Interviewer: The target is an ArsR/SmtB family transcription factor from Candidatus Mycobacterium methanotrophicum. What chemical problem does this site pose?

Designer: It is mostly greasy helix surface, rich in leucine and aromatic rings, with arginines and acids scattered through it. A binder has to cover the grease snugly while giving those charges suitable partners. Everything we say here about structure and binding is computed, not measured; whether any of these designs really binds is unknown.

Interviewer: Here are the two chains we start from.

Target: MVFGALANPTRRDILDMLLGGERTVVALAERFDMARANVSEHLKVLRDCGLVAEDKHGRFRYYRVNLGPLQEISAWLTPHERYWRGRLTALGEVLDNISEQKETPS

Starting binder: SPPSEEELAGVLLLIIILASEVDKYAKENGGDPEKLRKAYAALKELSREFLVEQGFPEEVIDQVIAILDDMEEERLAQ

The predicted pose of the binder on its target:
């Protein structure tokens, strides 16, 4: 189940790292100071539930966030686009207010 | 009807992406814990309202919120 895959904080951190771009097992093992076998086990869990995909570039295997599930929900979201777009806009305004407060010295 | 596993994965990916954006903004704005708490509160409220509107079971929604709670605590501990 997808929820069980994300209940582990290490797997969440790996997924967050992959949002910034694809990575090899070696790169992930270095950044998290983990054995490669442990990283491979986490990636297997994430891949088996559809959150992560594997690509081969020559001899190297790269892992990335699997965009398929987002594309799958896009047709489901289309009739409700105005609703969730409005909510994401509201969240963006909260985040912009945080930035403006930083520019105002106390 | 209950959401498929792929639909659930898609929603969770969206929420994780939004949380990642919240984390970036908070970090770029000095890492103020109170601003981080407010941003996560807004994200949790948005996520719950959206998931309720879409008919997700309460147990699923509660587990999504629990993941966001854990992420918030991890970021505040940094």

Interviewer: Round one pairs two helix 2 replacements, L to N at position 43 and L to R at position 46. Before I put them on the order sheet, do they hurt predicted binding?

Designer: In the starting design, L43 only grazes the target's L91, while L46 lies against the target's R87 and L91. Yes, predicted binding suffers badly, and the starting design stays the current lead. The variant has no reliable predicted pose, so there are no new contacts to read. A likely reason is that polar N and charged R suit this greasy spot poorly, with R also bringing positive charge towards R87. The two effects can't be separated.

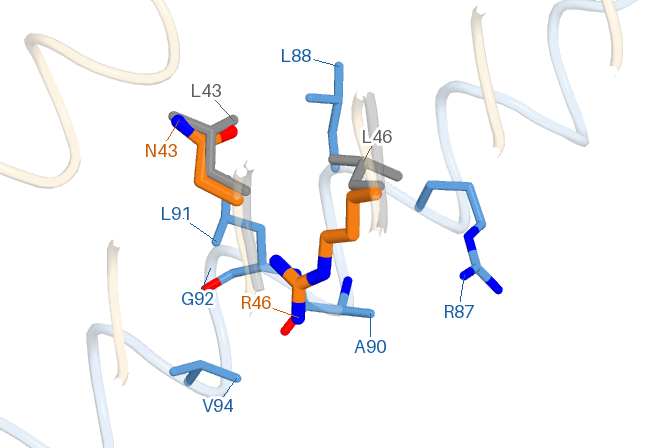
Binder replacements L to R at position 46 and L to N at position 43, near target residues R87, L91 and V94, with the old side chains gray, the new ones orange and the target's residues blue. The close-ups each come from a single predicted structure, whose polar contacts are dashed; the discussion ignores those that don't recur across predictions.

Interviewer: Round two is G to S at position 10, in helix 1. Would it be a stronger or a weaker candidate?

Designer: G10 sits lightly against the target's P69, L70 and I73. Weaker, by prediction, so the lead is unchanged. The model can't place this variant with confidence either. Perhaps there is little room here for even a small side chain.

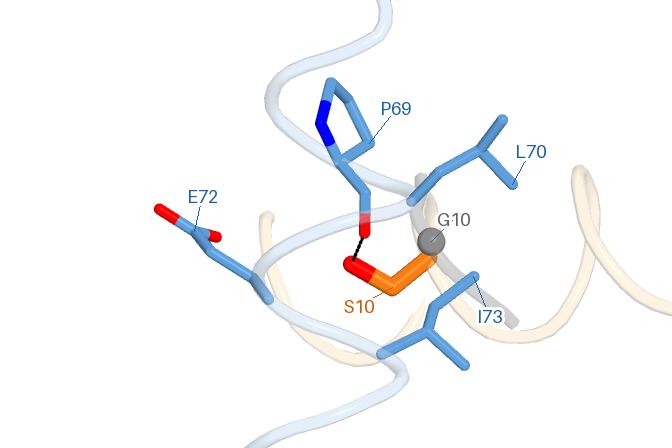
Binder replacement G to S at position 10, near target residues P69, L70 and I73.

Interviewer: Round three is E to R at position 6, also in helix 1. Would you expect it to destabilise the complex?

Designer: E6 rests on the target's P69 and E72, and its negative charge is close to E72's own. Yes, the complex is predicted to be less stable, and E6 stays. On charge alone, R should suit E72 better. With no trustworthy pose, the contacts can't explain the loss.

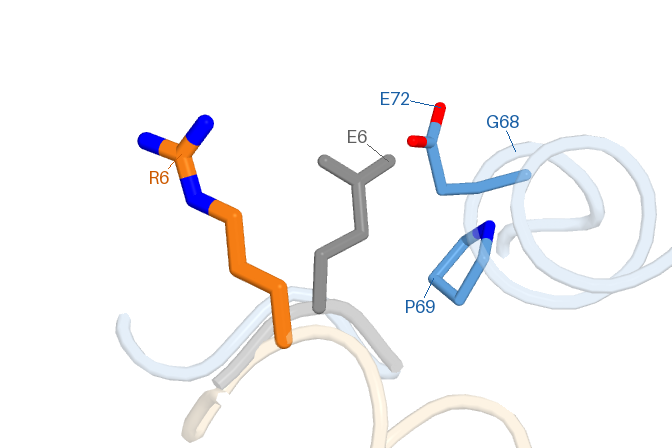
Binder replacement E to R at position 6, near target residues G68, P69 and E72.

Interviewer: Round four joins K to M at position 35 with F to T at position 50, both in helix 2. Does that make the binder worse or better?

Designer: K35 packs against the target's I98. F50 sits among the target's W76, L77, Y83 and W84. Much worse, the prediction says, so neither replacement is kept. No dependable pose comes back. Losing F50's broad aromatic face beside those rings is a plausible cause, though K35M changes at the same time.

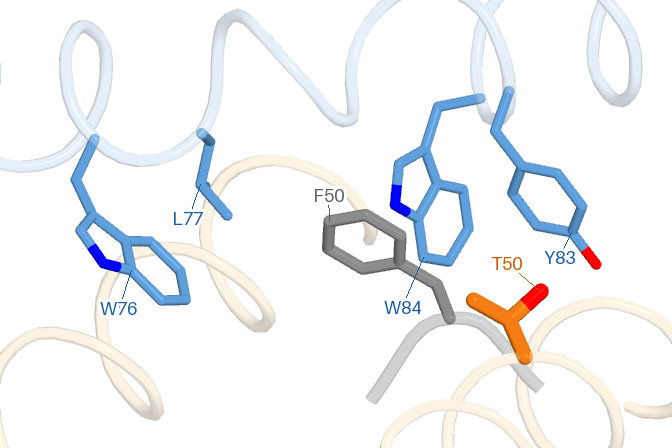
Binder replacement F to T at position 50, near target residues W76, L77, Y83 and W84.

Interviewer: Round five returns to position 6, this time E to N. What is the net effect on predicted binding?

Designer: The old contacts are the same: P69 and E72 on the target, with like charges close together. A net loss is predicted, and the lead keeps E6. N removes the charge clash, yet that doesn't rescue the design. The pose is again too uncertain to say why.

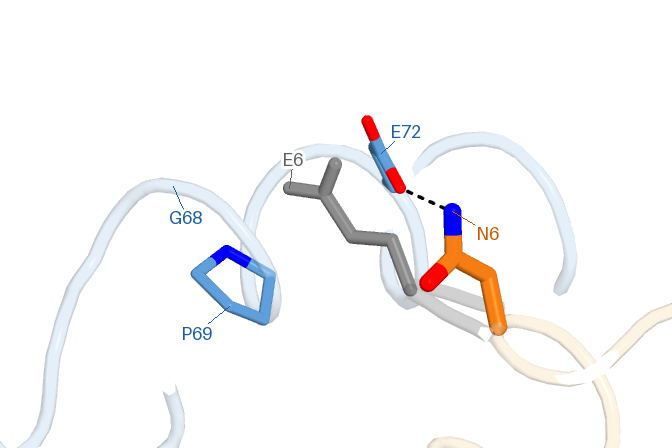
Binder replacement E to N at position 6, near target residues G68, P69 and E72.

Interviewer: Round six combines A to Y at position 9, in helix 1, with F to I at position 56, in a loop. Does the pair strengthen the predicted hold on the target?

Designer: A9 touches the target's P69, and F56 lies on the target's W76. No, predicted binding gets much weaker, and both old residues remain. There is no pose to lean on. Y may be too bulky at position 9, and I gives up an aromatic ring near W76; the round doesn't say which matters more.

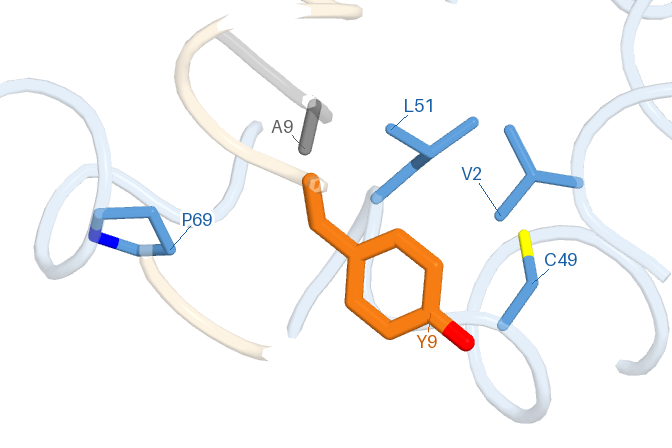
Binder replacement A to Y at position 9, near target residues V2, C49, L51 and P69.

Interviewer: Round seven is N to K at position 29, in helix 1. Before it goes on the order sheet, does it hurt predicted binding?

Designer: N29 hydrogen-bonds to the target's S99 and packs against it. No, it is predicted to help, so K29 joins the current lead. The hydrogen bond disappears, and K29 makes only slight contact with the target's D96. Elsewhere, the binder's L8 now packs on the target's F3. K's positive charge near D96 may contribute, but the direct contacts alone don't account for the gain.

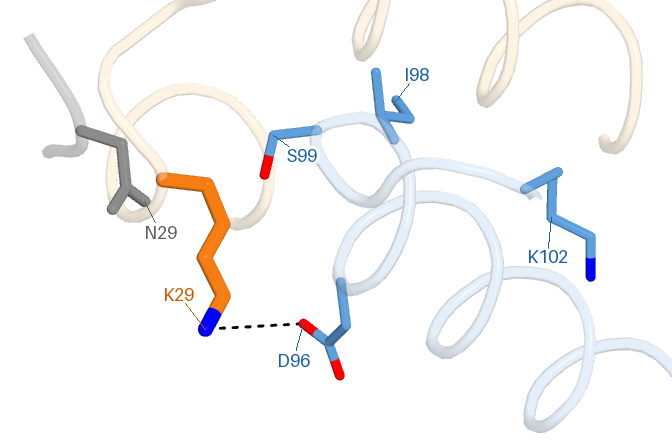
Binder replacement N to K at position 29, near target residues D96, I98 and S99.

Interviewer: Round eight, on the K29 lead, changes two helix 1 neighbours: V to I at position 11 and L to W at position 12. A stronger or a weaker candidate?

Designer: V11 lightly touches the target's I73 and W76. L12 packs on the target's V2, F3 and L6. Much weaker, by prediction, and the lead stands. No confident arrangement emerges. Both new side chains are larger, W greatly so, and may not fit a surface already filled by V and L.

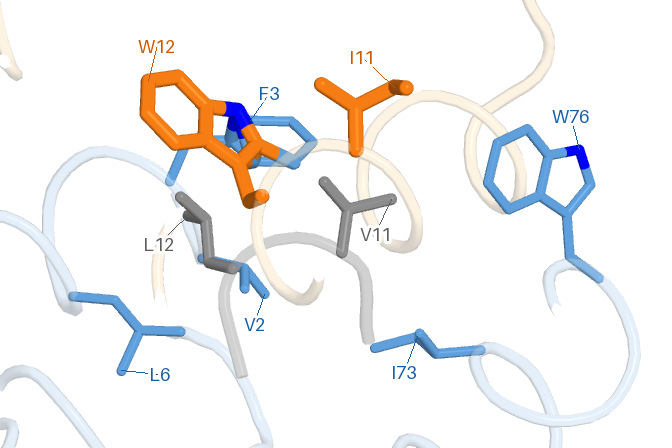
Binder replacements L to W at position 12 and V to I at position 11, near target residues V2, F3, L6, I73 and W76.

Interviewer: Round nine is L to F at position 13, in helix 1. Would you expect the complex to be destabilised?

Designer: L13 packs on the target's V65 and L70. Yes, strongly so in the prediction, and L13 stays. The new pose can't be trusted. F is just as greasy, so its larger, flatter shape is the likelier problem.

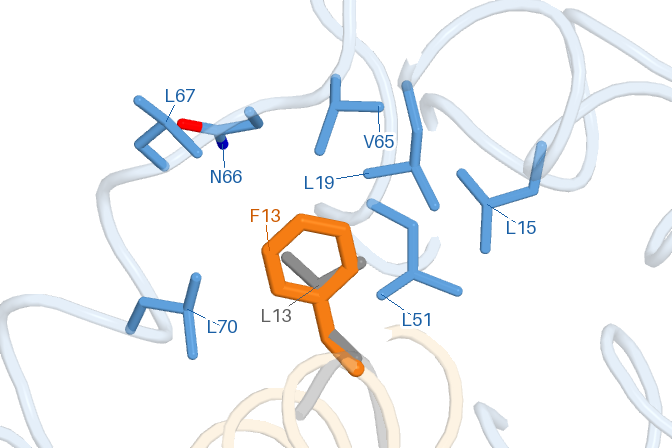
Binder replacement L to F at position 13, near target residues L51, V65 and L70.

Interviewer: Round ten moves to helix 3, with D to I at position 70. Worse or better?

Designer: D70 makes only marginal contact with the target's R12. Far worse, according to the model, so D70 is retained. The predicted pose is unreliable. I can't offer R12 the negative charge that D does, which may be part of it.

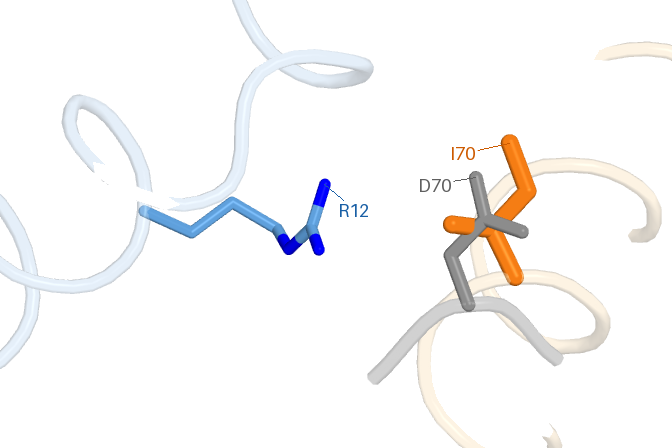
Binder replacement D to I at position 70, near target residue R12.

Interviewer: Round eleven tries D to P at position 70 together with E to K at position 45, in helix 2. What is the net predicted effect?

Designer: D70 is still only close to the target's R12, while E45 forms a salt bridge with the target's R87. A large net loss is predicted, and neither replacement is carried forward. Once more, no usable pose. K would set positive charge against R87, and P tends to disrupt helices; either could contribute.

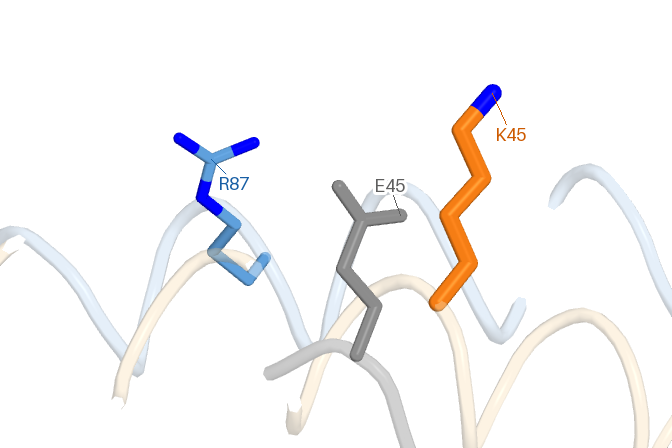
Binder replacement E to K at position 45, near target residue R87.

Interviewer: Round twelve pairs L to Q at position 8, in helix 1, with E to L at position 74, in helix 3. Does it strengthen the predicted hold?

Designer: L8 packs on the target's F3, and E74 has a salt bridge with the target's R12. No, the hold is predicted to be much weaker, and the lead is unchanged. The pose is not credible enough to interpret. Q is a poorer match for F3's greasy ring, and L cannot pair with R12, but the two are not separated.

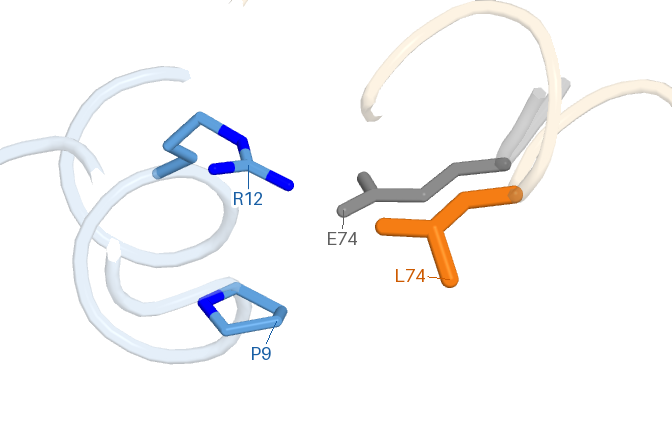
Binder replacement E to L at position 74, near target residues P9 and R12.

Interviewer: Round thirteen makes position 74 E to R and adds V to D at position 60, also in helix 3. Does this hurt predicted binding?

Designer: V60 packs on the target's F3, and E74 is still in its salt bridge with R12. No, the pair is predicted to help, so D60 and R74 both enter the lead. D60 keeps the F3 contact. R74 packs on the target's P9, with its charge uncomfortably close to R12, but D70 now forms a salt bridge with R12. That new pairing may offset the lost one. Credit belongs to the pair.

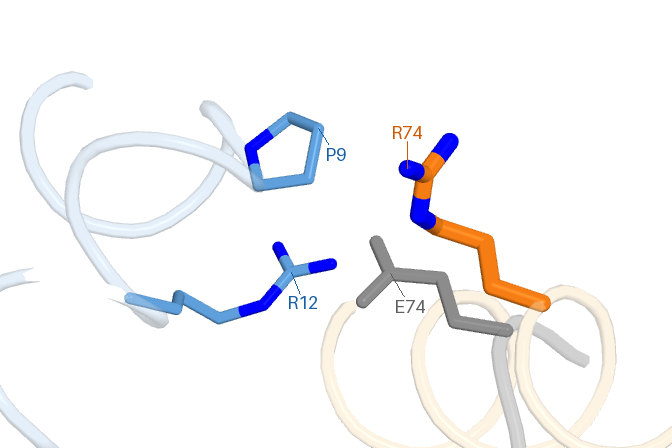
Binder replacement E to R at position 74, near target residues P9 and R12.

Interviewer: Round fourteen has two helix 1 replacements, A to T at position 9 and I to M at position 16. A stronger or a weaker candidate?

Designer: A9 touches the target's V2 and P69; I16 touches the target's R12. Stronger, by prediction, and both are carried forward. T9 packs on the target's L51 and P69, M16 on the target's L6 and L15, and L13 also gains L51. A hydrogen bond from E53 to the target's H80 is lost. Fuller greasy contact may explain the gain, though not which replacement supplies it.

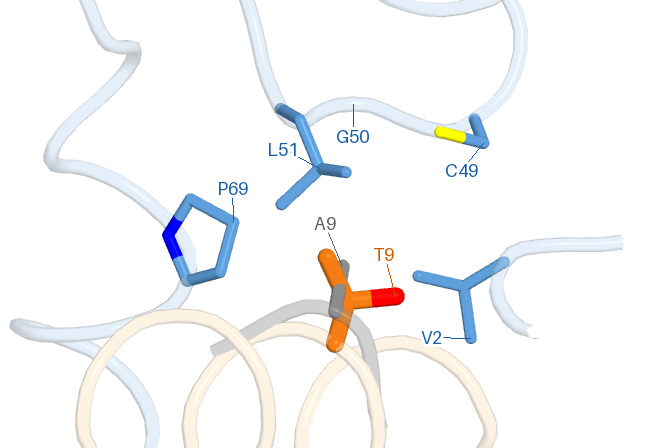
Binder replacement A to T at position 9, near target residues V2, C49, L51 and P69.

Interviewer: Round fifteen is A to E at position 42, in helix 2. Would you expect it to destabilise the complex?

Designer: A42 only brushes the target's L91 and V94. No, predicted stability stays about the same, and the lead keeps A42. E42 does gain a salt bridge with R87 and packs on L91 and V94. Since the lead's E49 already pairs with R87, a second acid may add little.

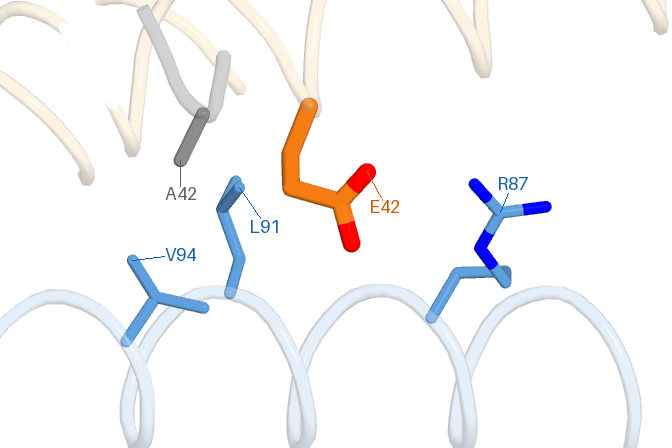
Binder replacement A to E at position 42, near target residues R87, L91 and V94.

Interviewer: Round sixteen combines K to A at position 38, in helix 2, with I to L at position 67, in helix 3. Worse or better?

Designer: K38 packs on the target's I98, and I67 on the target's L6. Neither, the prediction says, so the lead stays as it is. A38 has only faint contact with V94, while L67 reaches both L6 and R12. Those changes may roughly cancel.

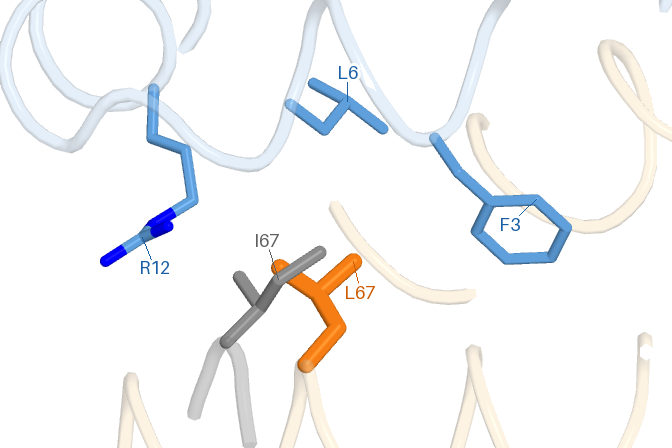
Binder replacement I to L at position 67, near target residues F3, L6 and R12.

Interviewer: Round seventeen is E to M at position 7, in helix 1. What is the net predicted effect?

Designer: E7 packs on the target's I73 and W76. A net loss is predicted, and E7 stays. M7 touches the same two residues, so the contacts don't explain the drop.

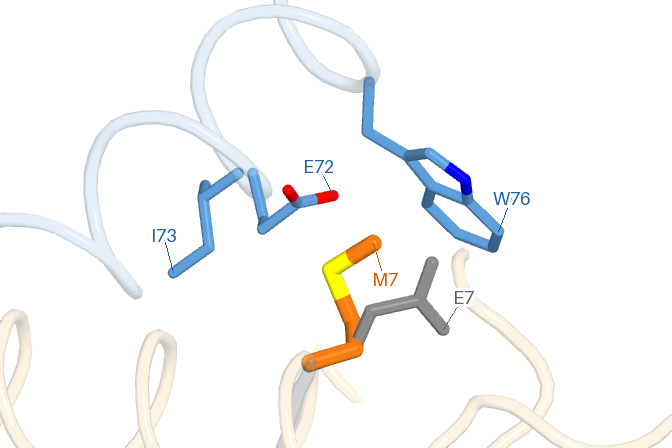
Binder replacement E to M at position 7, near target residues I73 and W76.

Interviewer: Round eighteen keeps that E to M at position 7 and adds E to R at position 6. Does the pair strengthen the predicted hold?

Designer: The old residues are E6, on P69 and beside the like-charged E72, and E7, on I73 and W76. No, predicted binding gets weaker, and neither is adopted. Yet R6 forms a salt bridge with E72, and M7 keeps E7's contacts. The visible gains don't explain the result; one good-looking charge pair is evidently not enough.

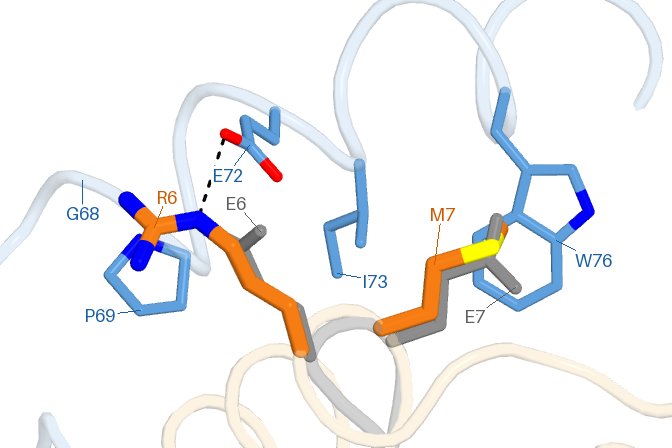
Binder replacements E to R at position 6 and E to M at position 7, near target residues P69, E72, I73 and W76.

Interviewer: So which design finishes as the overall best?

Designer: The lead from round fourteen, carrying N29K, V60D, E74R, A9T and I16M. It is predicted to be far better than the starting design.

Final binder: SPPSEEELTGVLLLIMILASEVDKYAKEKGGDPEKLRKAYAALKELSREFLVEQGFPEEDIDQVIAILDDMEERRLAQ

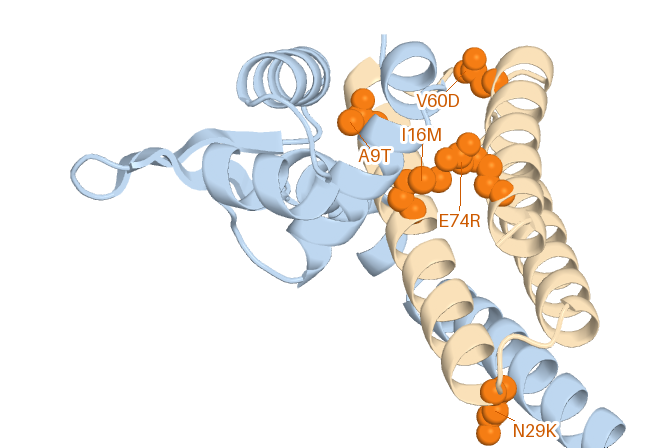
The whole final complex, with the target pale blue, the binder pale orange and the side chains that differ from the start shown as orange spheres.

Interviewer: What does this target want from a binder?

Designer: The predictions favor a close-fitting greasy face on helix 1. L8 and L12 cover V2 and F3, with L12 also reaching L6, and L13 covers L51, V65 and L70. L13 should stay L, since F alone is predicted to be far worse. Position 10 favors G over S. T9 and M16 look good as a pair.

On helix 2, the predictions favor an aromatic F50 among W76, L77 and W84, and a greasy L46, though both were tested only alongside another replacement. Acids suit the arginines: E49 pairs with R87, and D70 with R12. Replacing D70 with I is costly by itself.

Avoid extra bulk on helix 1 where the fit is already close, and be wary of positive charge near R87. Keep E6 and E7 too, even though the contacts don't show why they are favored.